Interviewer: The starting design is a 64-residue minibinder against a DUF86 domain-containing protein from Actinomycetota.

The target sequence is: MQPDLLFVAEMIEAAARIAALTSGLDAAAVERDATVREALLWNFTVLGEAANQVSQATRAQHPEVPWRRAAGLRNRIVHGHWSTDTDVLVSTAHGVIPDLLVQLGRVRDSLR

The starting binder is: SFEEEKQITLIKLKFRIRVNKSFLKMLTDAFEKHGEKGVPESTIKAMKQAVKDYKKAVKAEEKL

Structure prediction before any mutation:
Amino acid sequence: MQPDLLFVAEMIEAAARIAALTSGLDAAAVERDATVREALLWNFTVLGEAANQVSQATRAQHPEVPWRRAAGLRNRIVHGHWSTDTDVLVSTAHGVIPDLLVQLGRVRDSLR
Amino acid sequence: SFEEEKQITLIKLKFRIRVNKSFLKMLTDAFEKHGEKGVPESTIKAMKQAVKDYKKAVKAEEKL
Repeated sequence: MQPDLLFVAEMIEAAARIAALTSGLDAAAVERDATVREALLWNFTVLGEAANQVSQATRAQHPEVPWRRAAGLRNRIVHGHWSTDTDVLVSTAHGVIPDLLVQLGRVRDSLR
Repeated sequence: SFEEEKQITLIKLKFRIRVNKSFLKMLTDAFEKHGEKGVPESTIKAMKQAVKDYKKAVKAEEKL
């Protein structure tokens, strides 16, 4: 297995978990549920770290994927305030993650 | 090949170690800034689990 395929698979798994965890939730609901909030923080960390590990060659072949945005989410988590991070995490989950999953599926298929 | 599978396993374990370190650092920094006061019990539990996962990943890497 190519290392890029491994990291893209990790991104897909993390993004899918983020989508599932936030389905039907707003920021207030996530703020009240520490278990959900911590699971989200974990999965955004996985997503960002995996995005950082995908090779430049693969990223150049798939410019439709917002690689920098996905990688930058981890940096916000590391440097942000807990309450501010919850708002950003939830808005990202609803606004970015669904399209990212489709795009990453195409990347995975091309690397197979 | 068996050697290729072994290398992929090592890459995956190193990735898991990196993620655990990053997550632990985020939790530790928050703890230092706010002290034990105001740290939710669930956050403390997550820290303990992350340390456990990190130690497990390190031990697995040492066996490769």

How does it sit?

Designer: Every structure and outcome here is computed, and none is measured. The binder's first helix makes most of the interface. Its Phe15 lies between target helices, its Val19, Asn20 and Phe23 gather around target Trp42, and its Arg18 pairs with target Glu49. From the second helix, Ser42 and Thr43 hydrogen-bond to target Glu38.

Interviewer: What do the binder substitutions K12R and F15L do?

Designer: Lys12 rests on target Leu6, while Phe15 contacts target Phe7, Glu10, Val46, Glu49 and Ala50. The pair is predicted to diminish binding sharply. No reliable pose emerges. Leucine may be too small to replace the ring, though its effect isn't isolated.

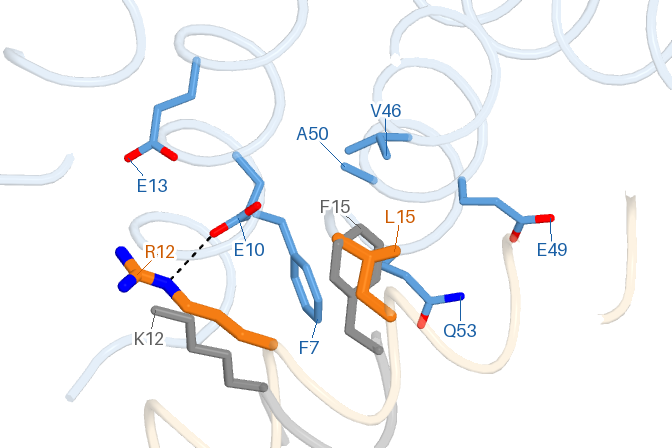
F15L and K12R near target Phe7, Glu10 and Val46, with old side chains gray, new ones orange and target residues blue. Here and below, any dashes link polar atoms that lie close in one sampled model; a bond that most other predictions lack is treated as absent in the text.

Interviewer: And I8E, R18K and M26F together?

Designer: Ile8 touches target Met1, Arg18 bonds to target Glu49 and Gln53, and Met26 lies against target Leu41 and Val78. The combination is predicted to be neutral. Phe26 additionally reaches target Trp82, while Glu8 and Lys18 only graze the target, so gains and losses may cancel.

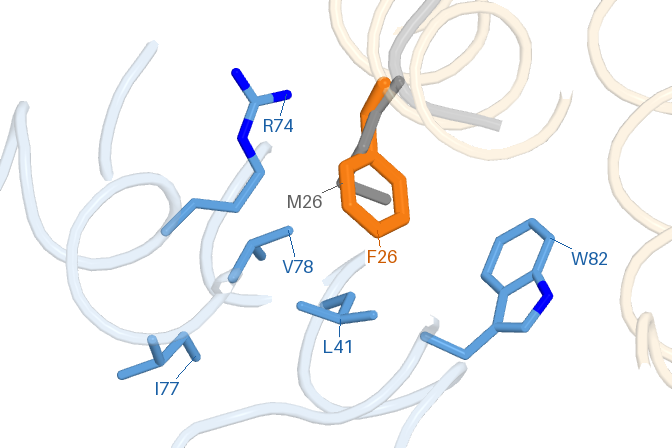
M26F beside target Leu41, Val78 and Trp82.

Interviewer: What about F15V, V19K and A30M?

Designer: Phe15 sits between the target helices, Val19 touches target Trp42, Val46 and Glu49, and Ala30 has no lasting contact. This variant is predicted to be strongly deleterious. It cannot be placed with confidence. Shrinking the ring and putting a charge into a largely nonpolar patch are both plausible causes.

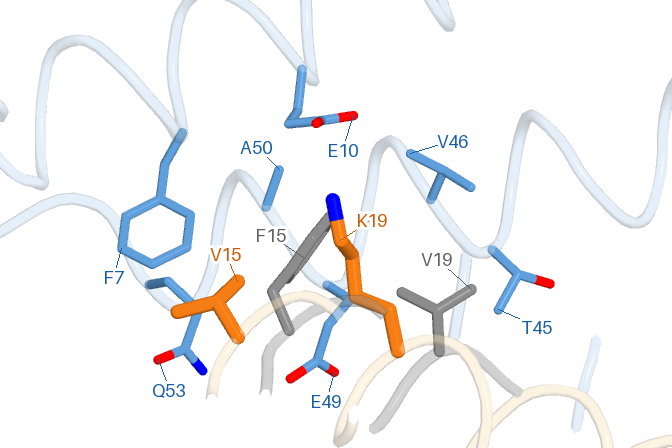
F15V and V19K laid onto the earlier pose, near target Phe7, Val46 and Glu49.

Interviewer: How does R18K fare alone?

Designer: Arg18 makes a salt bridge to target Glu49 and a hydrogen bond to target Gln53. Lysine is predicted to diminish binding. It still touches Glu49 but makes neither bond, and binder Thr43 loses its hydrogen bond to target Glu38. Arginine's broad guanidinium group probably spans two partners better than lysine's single amine.

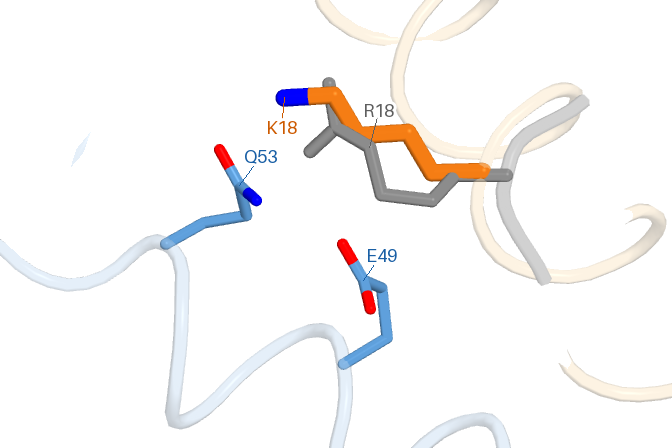
R18K beside target Glu49 and Gln53.

Interviewer: And I8E alone?

Designer: Ile8 lies against target Met1. The substitution is predicted to boost binding, and this variant replaces the start as the best design so far. Glu8 keeps that contact, while binder Ile11 gains packing against target Leu6, and binder Thr43 against target Glu38. The benefit may come from subtly better seating.

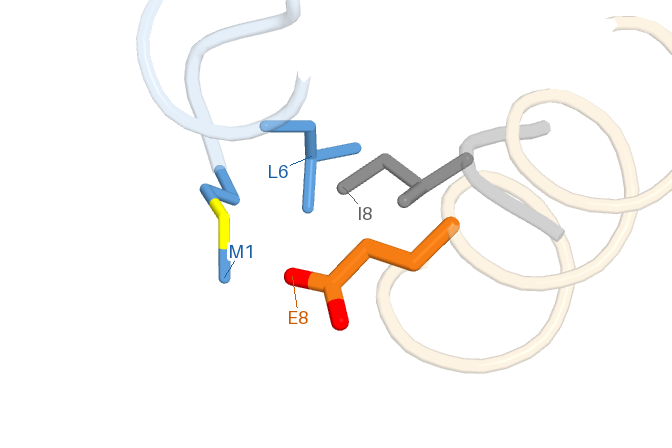
I8E beside target Met1 and Leu6.

Interviewer: What happens on adding K12R and G38L?

Designer: Lys12 now just brushes target Leu6, and Gly38, in the binder's loop, has no stable contact. Together they are predicted to boost binding greatly, and both carry forward. Arg12 settles against Leu6, and Leu38 against target Trp82. Binder His34 and Glu36 gain hydrogen bonds to the backbone of target His79 and Trp82 respectively, though binder Thr43 lets go of target Glu38. The loop plausibly supplies a second foothold.

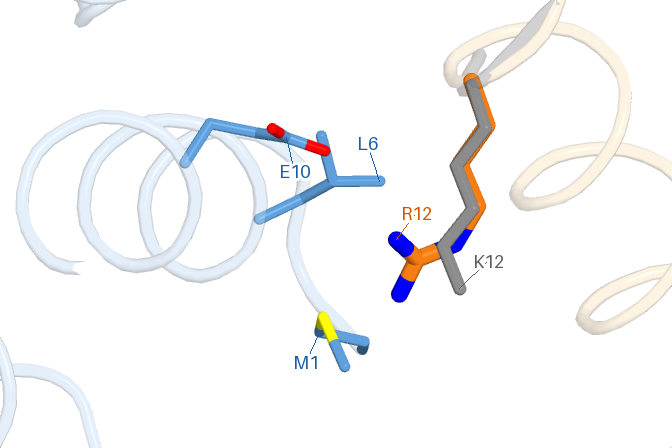
K12R near target Met1, Leu6 and Glu10.

Interviewer: What does V39N do?

Designer: Val39, in the binder's loop, leans on target Glu38. Asparagine is predicted to be strongly deleterious. It makes no lasting contact, the pose shifts, and binder Ser22 loses its hydrogen bonds to target Glu49 and Arg74. New contacts elsewhere, including those with target Trp82, apparently don't compensate. Valine may help position the loop.

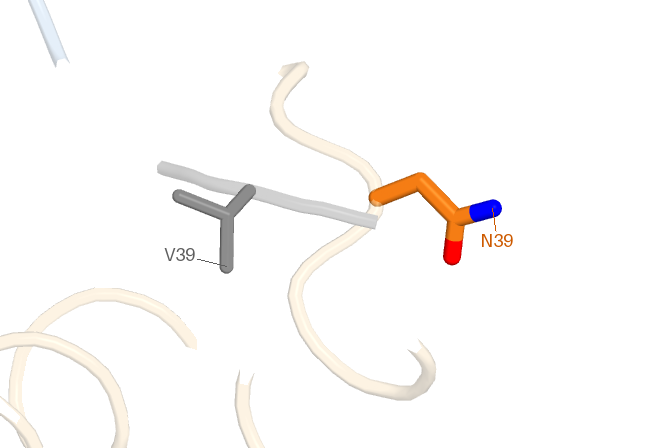
V39N, with the old binder laid onto the new pose.

Interviewer: And F23R?

Designer: Phe23 nestles against target Leu41, Trp42 and Thr45. Arginine is predicted to diminish binding severely. No dependable pose remains, probably because a charged group suits this mostly hydrophobic surface poorly.

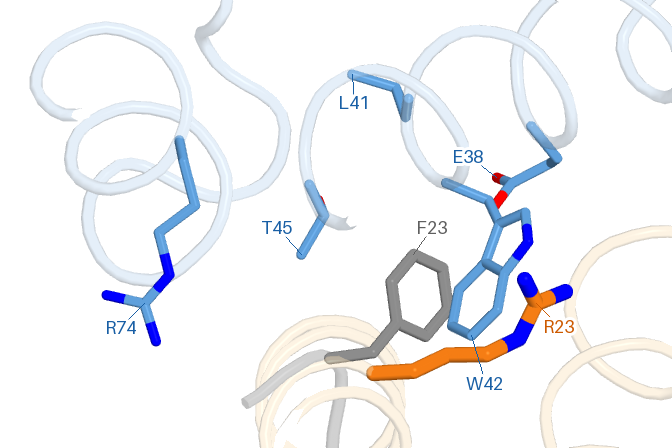
F23R near target Leu41, Trp42 and Thr45.

Interviewer: How about F15Y with F23L?

Designer: Phe15 occupies the site around target Phe7 and Val46, and Phe23 the one around target Trp42. The pair is predicted to be highly deleterious. The binder's placement becomes uncertain. Tyrosine's hydroxyl may not fit, or leucine may cover too little surface, but this variant can't separate the two.

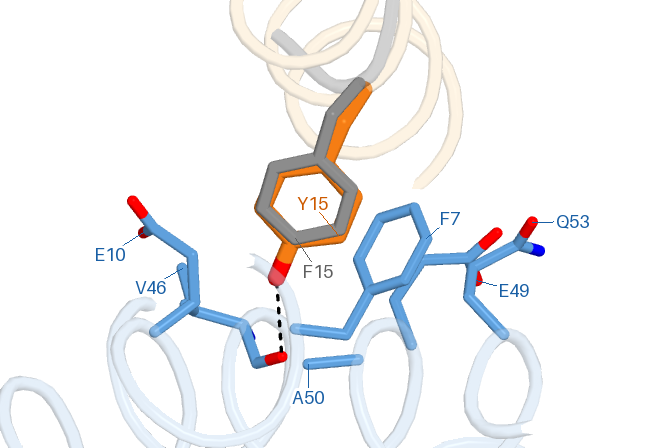
F15Y near target Phe7, Val46 and Ala50.

Interviewer: What of A30N, E36K and M47K?

Designer: Ala30 grazes target Val78, Glu36 touches target Trp82 and bonds to its backbone, and Met47 rests on target Trp42. The trio is predicted to be beneficial and joins the best design so far. Asn30 lies against Val78 and hydrogen-bonds to its backbone, Lys36 only skims Trp82, and Lys47 keeps the Trp42 contact. Binder Thr43 regains its bond to target Glu38, while binder His34 loses its bond to target His79. The asparagine's bond could explain the gain, but none of the three is isolated.

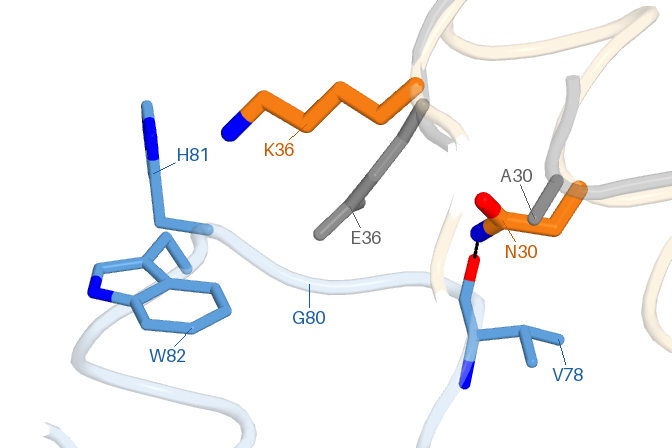
E36K and A30N near target Val78 and Trp82.

Interviewer: What if E8I and R12K restore two starting residues?

Designer: Glu8 now hydrogen-bonds to the backbone of target Met1, and Arg12 touches target Leu6. The reversal is predicted to be neutral and isn't kept. Lys12 retains the Leu6 contact, Ile8 makes only glancing ones, and binder Ile11 loses Leu6. Glu8 perhaps matters less now that the interface is broader.

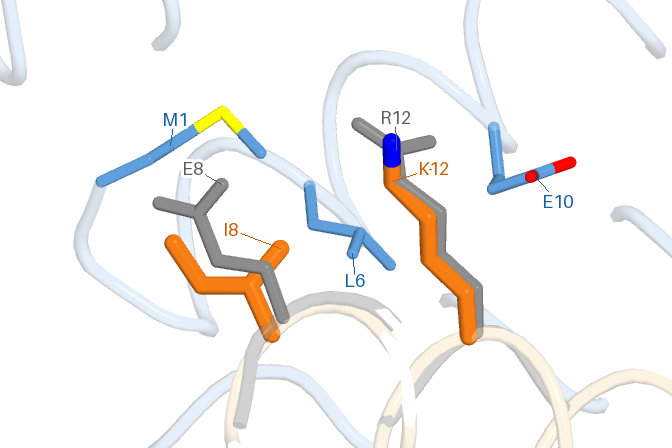
R12K and E8I near target Met1, Leu6 and Glu10.

Interviewer: And N30L, H34R and P40A?

Designer: Asn30 bonds to the backbone of target Val78, His34 brushes target Val78 and His79, and Pro40 grazes target Glu38. These substitutions are predicted to diminish binding. Arg34 gains a salt bridge to target Asp85, but Leu30 touches Val78 without the hydrogen bond, and Ala40 has no persistent contact. Losing that bond, or proline's rigidity, may outweigh the new charge pair.

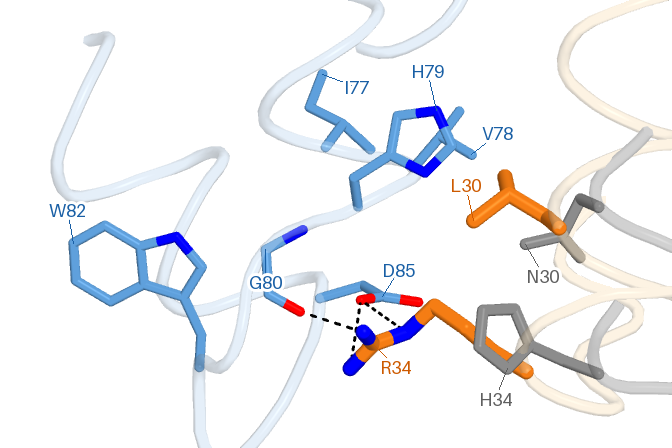
H34R and N30L near target Val78, His79 and Asp85.

Interviewer: What does reversing a charge with R12E do?

Designer: Arg12 lies along target Leu6. Glutamate is predicted to be neutral, so arginine stays. Glu12 sits near the like-charged target Glu10 at no evident cost, which suggests a tolerant position.

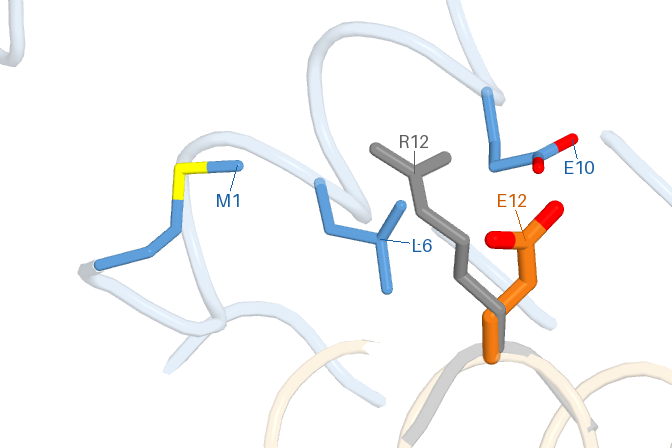
R12E near target Leu6 and Glu10.

Interviewer: How does P40K fare?

Designer: Pro40 makes only light contact with target Glu38. Lysine is predicted to be strongly deleterious. It finds no steady partner, and binder Ser22 loses its backbone hydrogen bond to target Arg74. The contacts hardly explain so large an effect, though proline may hold the loop in shape.

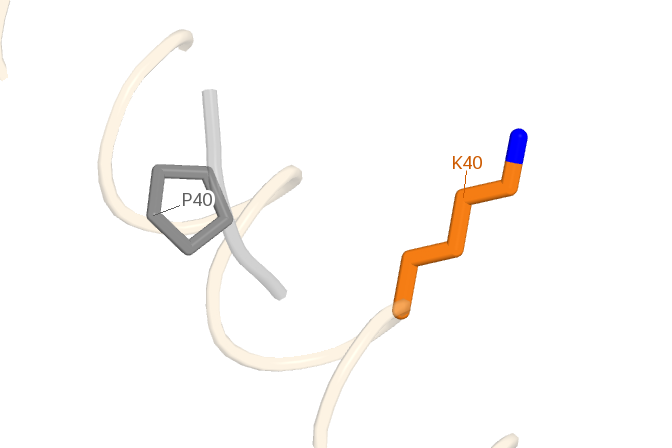
P40K, with the old binder laid onto the new pose.

Interviewer: And R12K by itself?

Designer: Arg12's partner is again target Leu6. The swap is predicted to leave binding about unchanged and isn't adopted. Lysine makes the same contact, which suggests that G38L contributed more than K12R when they arrived together.

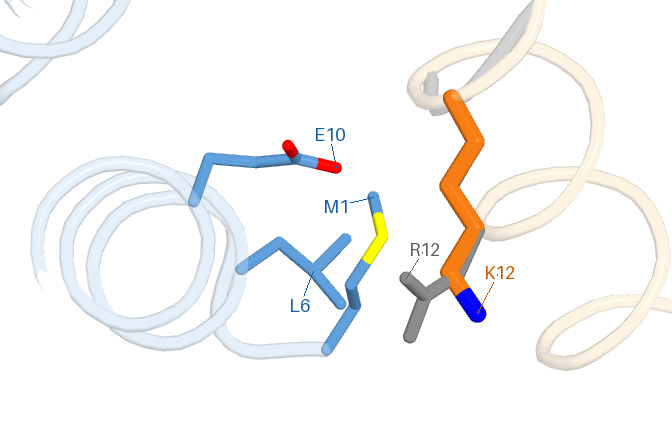
R12K near target Met1, Leu6 and Glu10.

Interviewer: What about K36Y?

Designer: Lys36 just reaches target Trp82. Tyrosine is predicted to be neutral, so lysine remains. The ring finds no lasting contact, although binder Glu8 picks up target Leu6. This loop side chain probably contributes little here.

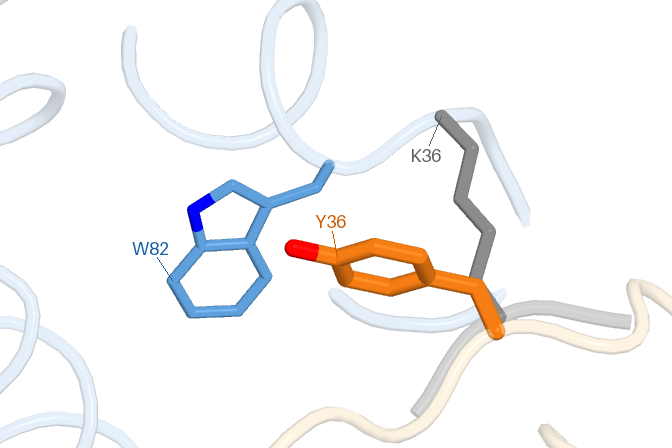
K36Y with target Trp82.

Interviewer: Which design is best overall?

Designer: The one carrying I8E, K12R, A30N, E36K, G38L and M47K. Together they are predicted to boost binding greatly over the start, with a confidently modelled interface.

Its sequence is: SFEEEKQETLIRLKFRIRVNKSFLKMLTDNFEKHGKKLVPESTIKAKKQAVKDYKKAVKAEEKL

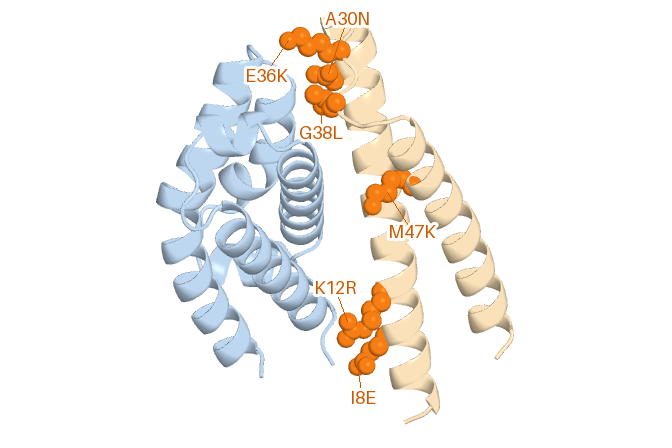
The whole final complex, with the target pale blue, the binder pale orange and the side chains that differ from the start as orange spheres.

Interviewer: So what does this target want from a binder?

Designer: The predictions favor a hydrophobic center on the binder's first helix, with Phe15 against target Phe7, Val46 and Ala50, and Val19 and Phe23 around target Trp42. Every variant altering that center loses its reliable pose, though only Phe23 is changed alone.

Around it they favor polar side chains: arginine over lysine at binder position 18, beside target Glu49 and Gln53, Ser22 bonding to target Glu49 and Arg74, and possibly Asn30 bonding to the backbone of target Val78. In the binder's loop, they favor nonpolar Leu38, which ends up against target Leu41, followed by Val39 and Pro40. Binder positions 12 and 36 appear tolerant.

The predictions argue against shrinking the central rings, putting charge among them, or replacing the loop's valine or proline with polar residues. A residue that hardly touches the target may still be holding the binder in shape.